Researcher: The binder covers a surface of the ribosomal protein S18 acetylase RimI, from the Terrabacteria group, where aromatic-rich helices meet strands and loops bearing acidic residues.

The target is: MTSIRPVHQSELEEIAHINVDNWQMTYENILPHAYLESLEYGTFQKNWEQFLAQPSQHILVKALDNNIAGFIAYSESREQSDNLYIDSLHISQKFQRKGVGTQLLSQVLQQAKEAQKTVTIAILKNNENARSLYTKLGAVHYKDFSDKFGDVTTESELLIWK

The starting minibinder is: MESPAEEFRRLLREVLDDPDLEEIIEDVVRRFEESGGRETGKFFLIIKILLKAKKNGMSQEELVEILEIFMAMIDHL

The two are predicted to dock like this:
Amino acid sequence: MTSIRPVHQSELEEIAHINVDNWQMTYENILPHAYLESLEYGTFQKNWEQFLAQPSQHILVKALDNNIAGFIAYSESREQSDNLYIDSLHISQKFQRKGVGTQLLSQVLQQAKEAQKTVTIAILKNNENARSLYTKLGAVHYKDFSDKFGDVTTESELLIWK
Amino acid sequence: MESPAEEFRRLLREVLDDPDLEEIIEDVVRRFEESGGRETGKFFLIIKILLKAKKNGMSQEELVEILEIFMAMIDHL
Repeated sequence: MTSIRPVHQSELEEIAHINVDNWQMTYENILPHAYLESLEYGTFQKNWEQFLAQPSQHILVKALDNNIAGFIAYSESREQSDNLYIDSLHISQKFQRKGVGTQLLSQVLQQAKEAQKTVTIAILKNNENARSLYTKLGAVHYKDFSDKFGDVTTESELLIWK
Repeated sequence: MESPAEEFRRLLREVLDDPDLEEIIEDVVRRFEESGGRETGKFFLIIKILLKAKKNGMSQEELVEILEIFMAMIDHL
């Protein structure tokens, strides 16, 4: 049995595990192993507790037989009240390639459409898989931006659903 | 009472305890203050993870390198 619904407070530990697992995969070849070993589920759980304490911030989960297959976190834009910003989209490694990400995102897109709000998400410019997925769901280019700190430069693209 | 920016600065100084790193500390705090509140959770998450990494023996140089990556990528975390 499957459903997409708001997360329960009791489920924040489970989404923290999904979050940590995804970070460990993402940064495996970028950051030292000692740093990745310092990731603690409790720290991520408290982060999501604080996120939910803000009334403008929301988390939806897709549940499959009492397991969380994935979650999407989004917030009302800090710059515009008629925009929803996708903060995070994470899929459990056990539930990859089952359309969970598309289903979660589509639910947010439907809610935004009913409320006459746009939706935005930032991607790394070299992330062709993410760009292809979002474009297939109707996103278009909005703007490029870069961020720099010290010697590190990140090239990004903001996509929008109008 | 301690503001969120004062708390963040204090924790960041606990992570980066080399006096030669003051300019980096001030740059990160400025980014925190400019974020307008929505990114506050991400800033504190990053710092708490770095504190743990420091306690596990990570060097000041390594902590700065990781901090720079996360600051440049904060929209993707």

Modeller: Every structure and binding effect here is predicted, not measured. Each trial edits the reference, the best binder so far.

Researcher: What does Arg38Gln do? This loop arginine only grazes target Gln57.

Modeller: It scores level with the reference. Glutamine brushes target Gln57, Ser77 and Arg78, probably too lightly to matter.

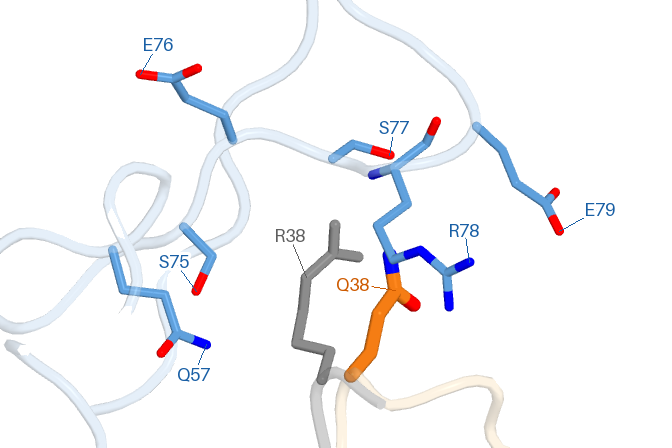
Arg38Gln near target Gln57, Ser77 and Arg78, with the old side chain gray, the new one orange and target residues blue. In every panel, a dashed line is a polar contact in that particular model; a bond that most other predictions lack is treated as absent in the text.

Researcher: And Ile24Val/Leu77Val? Binder Ile24, in helix 2, skims target Phe149, while the terminal leucine rests against target Trp23 and Tyr27.

Modeller: The prediction hardly moves. Binder Val24 still skims the same ring, and Val77 keeps only target Trp23, suggesting that leucine's extra reach is dispensable.

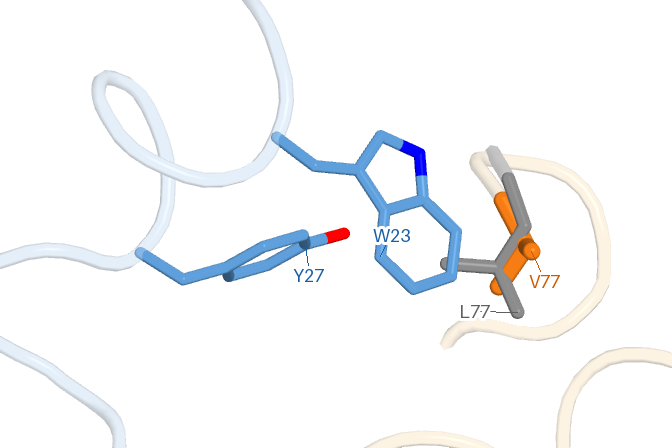
Leu77Val beside target Trp23 and Tyr27.

Researcher: What about Ala53Leu/Gln60Glu/Asp75His? The helix 3 alanine grazes target Tyr35 and Ser38. In helix 4, the glutamine has no lasting partner and the aspartate sits near target Asp147.

Modeller: Together they are computed to be neutral. Leucine meets target Tyr35 and histidine target Phe145, but binder Arg31 loses its salt bridge to target Asp147. Gains and losses may cancel.

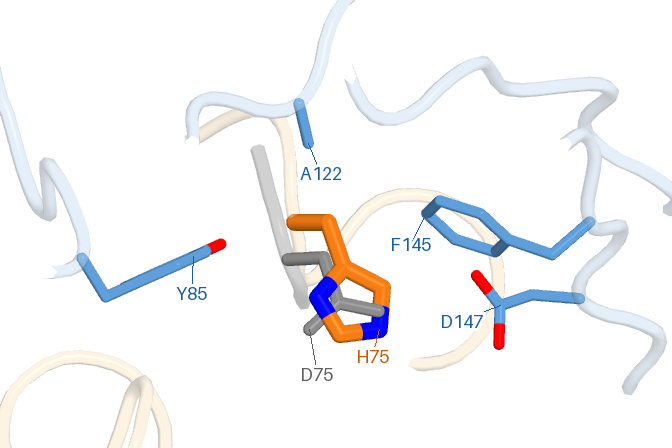
Asp75His near target Phe145 and Asp147.

Researcher: Ser35Gln/Leu77Val changes a helix 2 serine without a steady partner, plus the leucine against target Trp23 and Tyr27. How does it compare?

Modeller: It comes out about even. Glutamine finds no partner either, and valine again gives up target Tyr27 at no apparent cost.

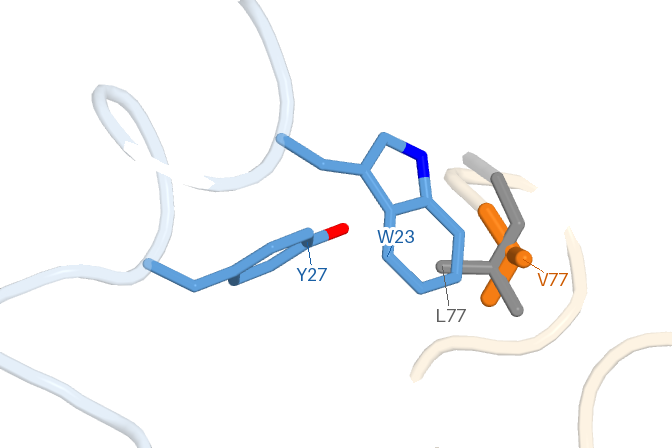
Leu77Val with target Trp23 and Tyr27.

Researcher: How about Ile69Gln, where helix 4 leans on target Leu31?

Modeller: That is predicted to destabilize the complex. Glutamine contacts target Val152 instead, and its polar amide is probably a poor substitute for hydrocarbon in this greasy patch.

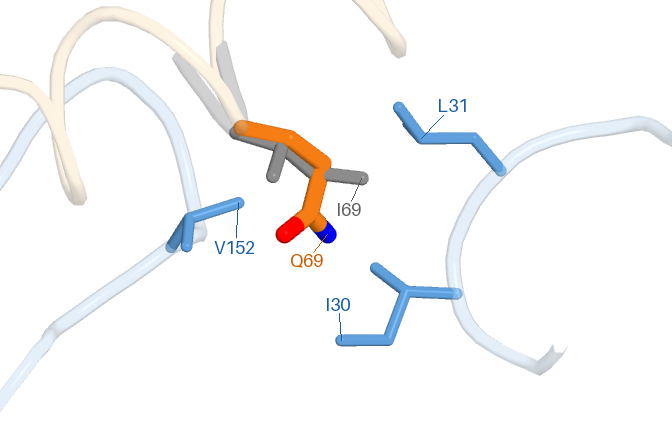
Ile69Gln among target Ile30, Leu31 and Val152.

Researcher: And Lys48His/Ala72Lys? The helix 3 lysine touches target Thr43. The helix 4 alanine meets target Val152, with a backbone hydrogen bond to target Thr154.

Modeller: The pair scores below the reference. Histidine scarcely reaches the threonine, and the new lysine keeps target Val152 but loses the hydrogen bond. A long side chain may disturb that close approach, though either edit could be responsible.

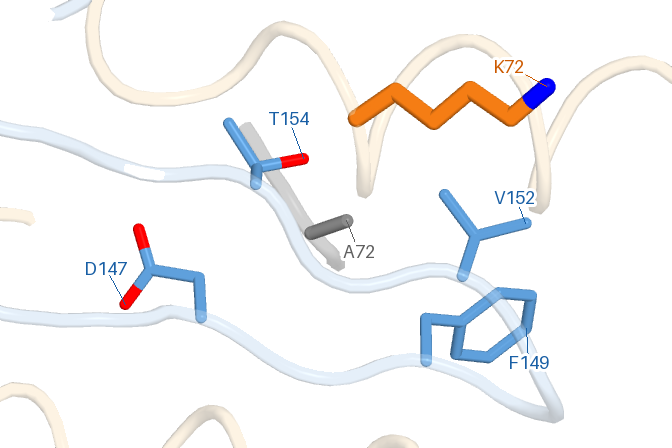
Ala72Lys near target Val152 and Thr154.

Researcher: What of Asp27Glu, where helix 2 lies against target Phe149?

Modeller: It comes out ahead in the prediction and becomes the reference. Glutamate keeps that contact, while binder Arg31 gains a hydrogen bond to the backbone of target Lys148 and binder Ala53 settles against target Tyr35. The extra methylene may fit the ring better.

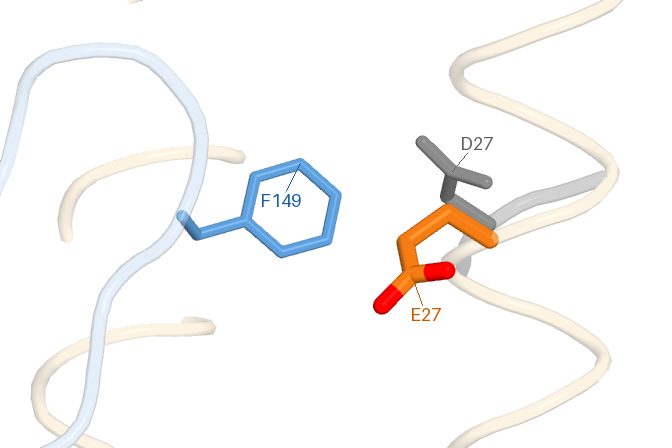
Asp27Glu beside target Phe149.

Researcher: And Arg31Asn/Lys48His? The helix 2 arginine pairs with target Asp147 and engages target Lys148 and Phe149. The lysine now only brushes target Thr43 and Gln50.

Modeller: This is expected to be a weaker binder. Asparagine retains just a glancing contact with target Phe149, and histidine with target Thr43. Losing arginine's charge and reach is a plausible cause, but Lys48His has appeared in both unfavorable pairs and may contribute.

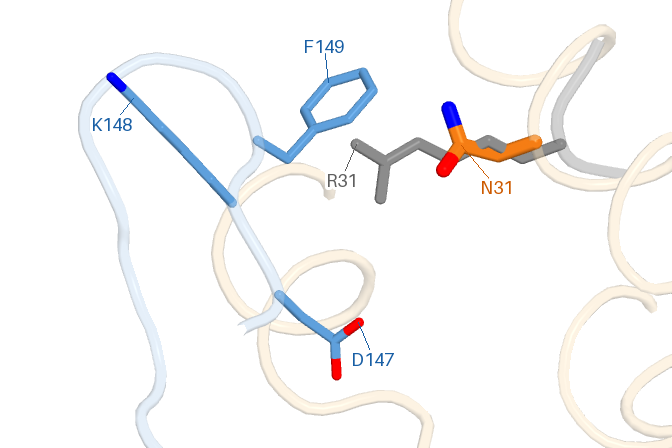
Arg31Asn near target Asp147, Lys148 and Phe149.

Researcher: What happens with Gly41Tyr/Leu45Phe/Met58Phe? In helix 3, the glycine hardly reaches target Asn47, and the leucine sits among target Trp23, Thr43, Phe44 and Asn47. The loop methionine touches target Tyr35.

Modeller: The set is computed to be favorable and is carried forward. Tyrosine lies against target Asn47 and Phe51 and hydrogen-bonds to target Asp87. Binder Phe45 keeps leucine's partners, and binder Phe58 adds target Ala34. Although the Arg31 salt bridge from the binder disappears, the rings probably fill spare room. No single edit can take the credit.

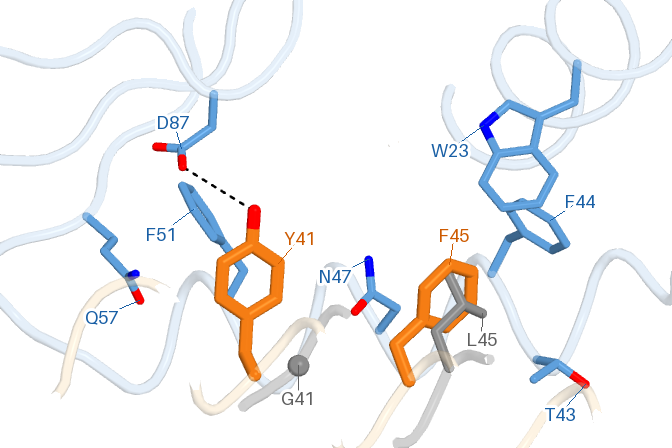
Leu45Phe and Gly41Tyr among target Trp23, Phe44, Asn47, Phe51 and Asp87.

Researcher: And Phe45Ile/Ile49Tyr/Phe58Tyr? The phenylalanines hold the contacts just described, and the helix 3 isoleucine touches target Trp23 and Thr43.

Modeller: It scores far below the reference. Binder Ile45 loses target Trp23 and Thr43, binder Tyr49 shifts to target Tyr35 and Ser38, and binder Tyr58 merely grazes target Ala34. The hydrophobic fit seems disrupted in several places.

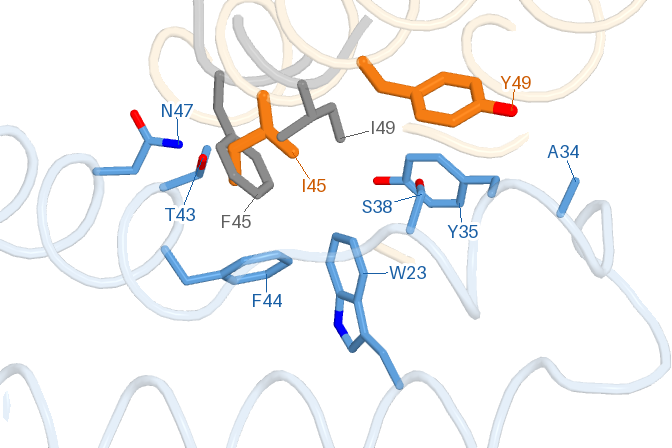
Phe45Ile and Ile49Tyr among target Trp23, Tyr35, Ser38 and Phe44.

Researcher: How does Val28Ala/Asp75Lys fare? The helix 2 valine meets target Phe149, and the aspartate touches target Phe145 near the like-charged Asp147.

Modeller: Predicted binding is essentially unchanged. Both ring contacts persist and lysine forms a salt bridge with target Asp147. Contacts to target Thr154 and Tyr27 are lost elsewhere, perhaps offsetting it.

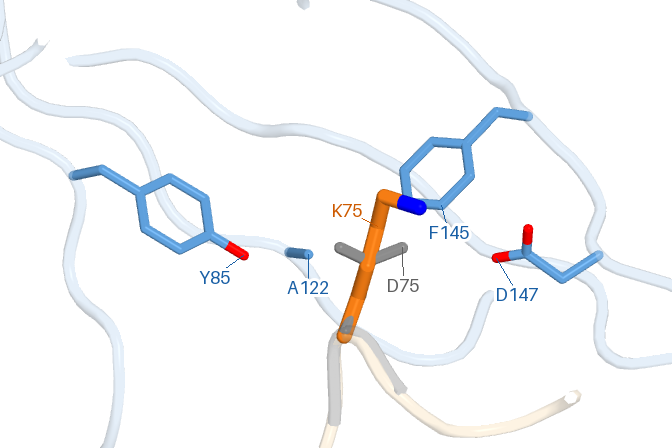
Asp75Lys near target Phe145 and Asp147.

Researcher: What about Lys52Gln/Met73Ile? The helix 3 lysine forms a salt bridge with target Glu40, and the helix 4 methionine touches target Tyr27, Ile30, Leu124 and Thr154.

Modeller: It roughly ties with the reference. Glutamine hydrogen-bonds to target Glu40, and isoleucine keeps target Tyr27 and Thr154, which apparently suffices.

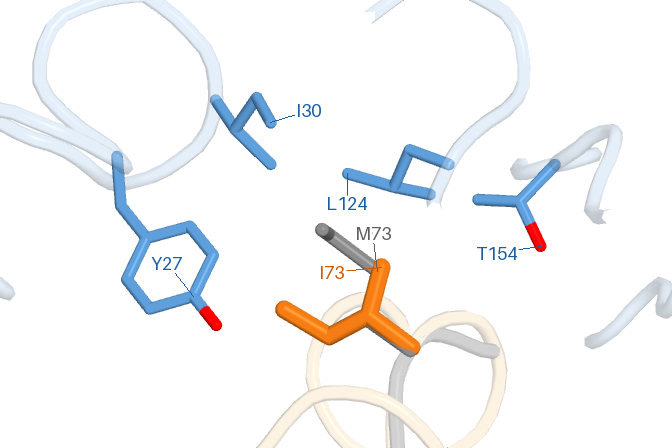
Met73Ile among target Tyr27, Ile30, Leu124 and Thr154.

Researcher: And Lys42Asp/Phe58Tyr? This helix 3 lysine skims target Asp87, while the phenylalanine covers target Ala34 and Tyr35.

Modeller: The pair is computed to be strongly unfavorable. Neither new residue holds a steady contact, and binder Tyr41 loses target Phe51 and Asp87. The aspartates may repel each other, and the added hydroxyl may fit poorly. Phe58Tyr features in both large setbacks so far, but never alone.

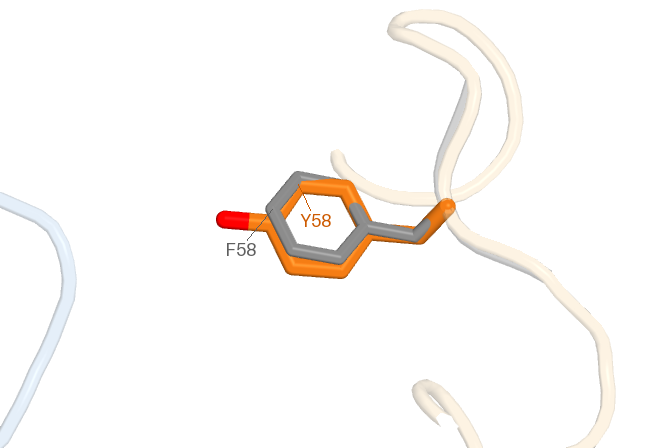
Phe58Tyr, with the old binder laid onto the new pose and no target residue close enough to draw.

Researcher: What does Asn56Lys/Phe70Glu do? The helix 3 asparagine brushes target Ser38 and Glu40, and the helix 4 phenylalanine nestles among target Trp23, Leu31 and Tyr35.

Modeller: It is predicted to stabilize the complex greatly and becomes the reference. Lysine forms a salt bridge with target Glu40 and a hydrogen bond to the backbone of target Ser38. Glutamate lies against target Tyr35 and hydrogen-bonds to it, while binder Ile49 and Leu50 regain that ring. These polar links and repacking may outweigh the lost aromatic contacts, though the edits' shares cannot be separated.

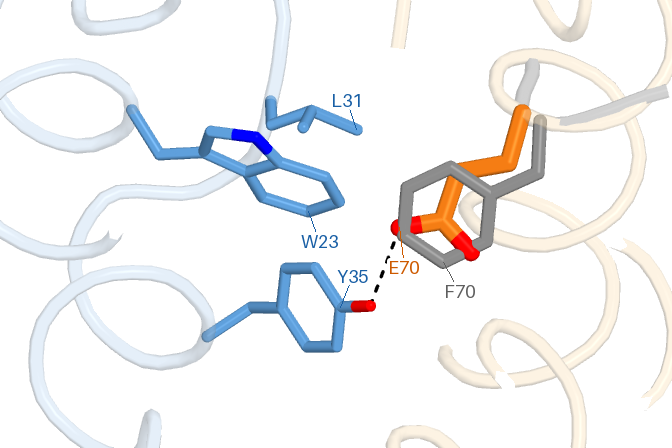
Phe70Glu among target Trp23, Leu31 and Tyr35.

Researcher: And Ile49Val? That isoleucine now touches target Trp23, Tyr35 and Phe44.

Modeller: It scores about the same. Valine retains only target Tyr35, so the other contacts appear expendable here.

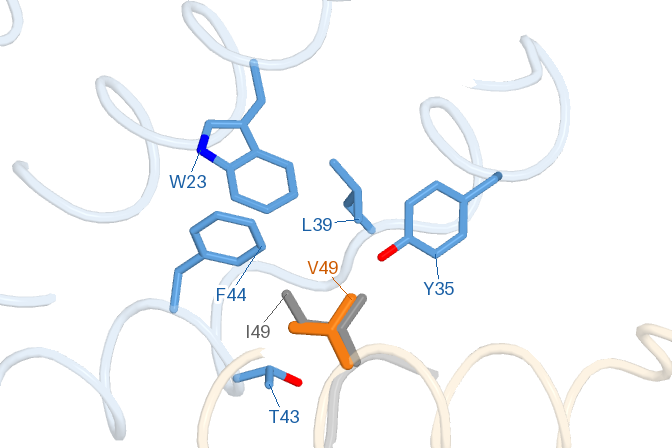
Ile49Val near target Trp23, Tyr35 and Phe44.

Researcher: What about Lys52Arg/Ile66Val/Glu70Ala? The lysine pairs with target Glu40, the helix 4 isoleucine touches target Pro32 and Tyr35, and the glutamate bonds to that tyrosine.

Modeller: It comes out far behind in the prediction. Arginine preserves the salt bridge, but valine loses the proline and alanine hardly reaches the tyrosine. Binder Phe45 and Ile49 also leave target Trp23. The missing hydrogen bond may matter, alongside looser packing.

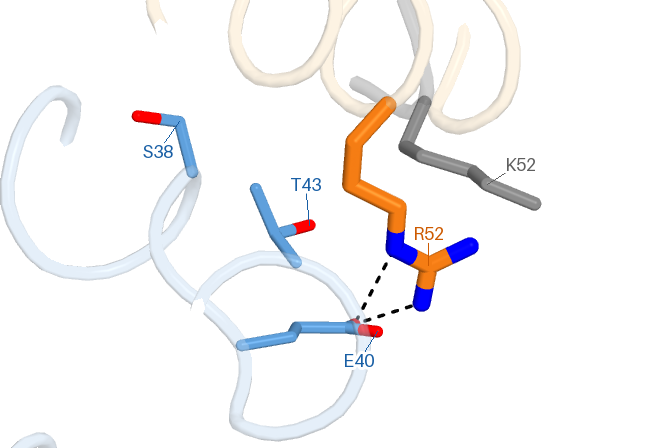
Lys52Arg near target Ser38, Glu40 and Thr43.

Researcher: Which design is best overall?

Modeller: The one carrying Asp27Glu/Gly41Tyr/Leu45Phe/Asn56Lys/Met58Phe/Phe70Glu, expected to be a far stronger binder than the start.

Its sequence is: MESPAEEFRRLLREVLDDPDLEEIIEEVVRRFEESGGRETYKFFFIIKILLKAKKKGFSQEELVEILEIEMAMIDHL

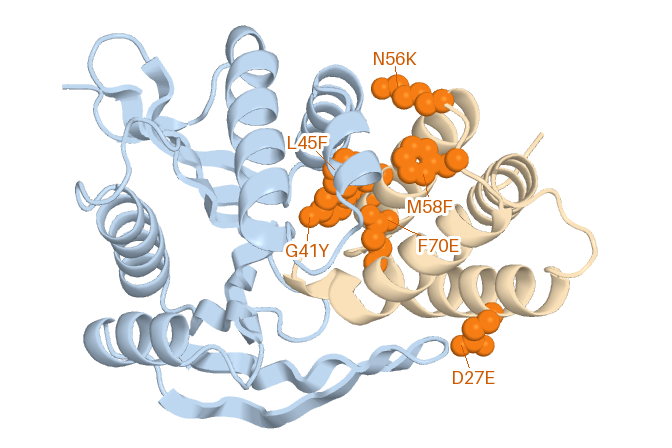
The final complex, with the target pale blue, the binder pale orange and side chains that differ from the start as orange spheres.

Researcher: So what does this target want from a binder?

Modeller: The predictions favor hydrophobic packing edged with polar partners. On the binder, that means aromatics at 41, 45 and 58 against the target's helices, with Tyr41 also bonding to target Asp87. Lysines at 52 and 56 complement target Glu40, although glutamine is tolerated at 52, and glutamate at 70 suits target Tyr35. Binder Glu27 and Arg31 cover target Phe149, binder Ile69 supplies a nonpolar partner for target Leu31, and the unedited binder His76 hydrogen-bonds to target Ser156.

They disfavor glutamine at binder position 69. From combined edits only, they also argue against an acid at 42, tyrosine at 49 or 58, histidine at 48, lysine at 72, and smaller side chains at 31, 45 or in place of Glu70.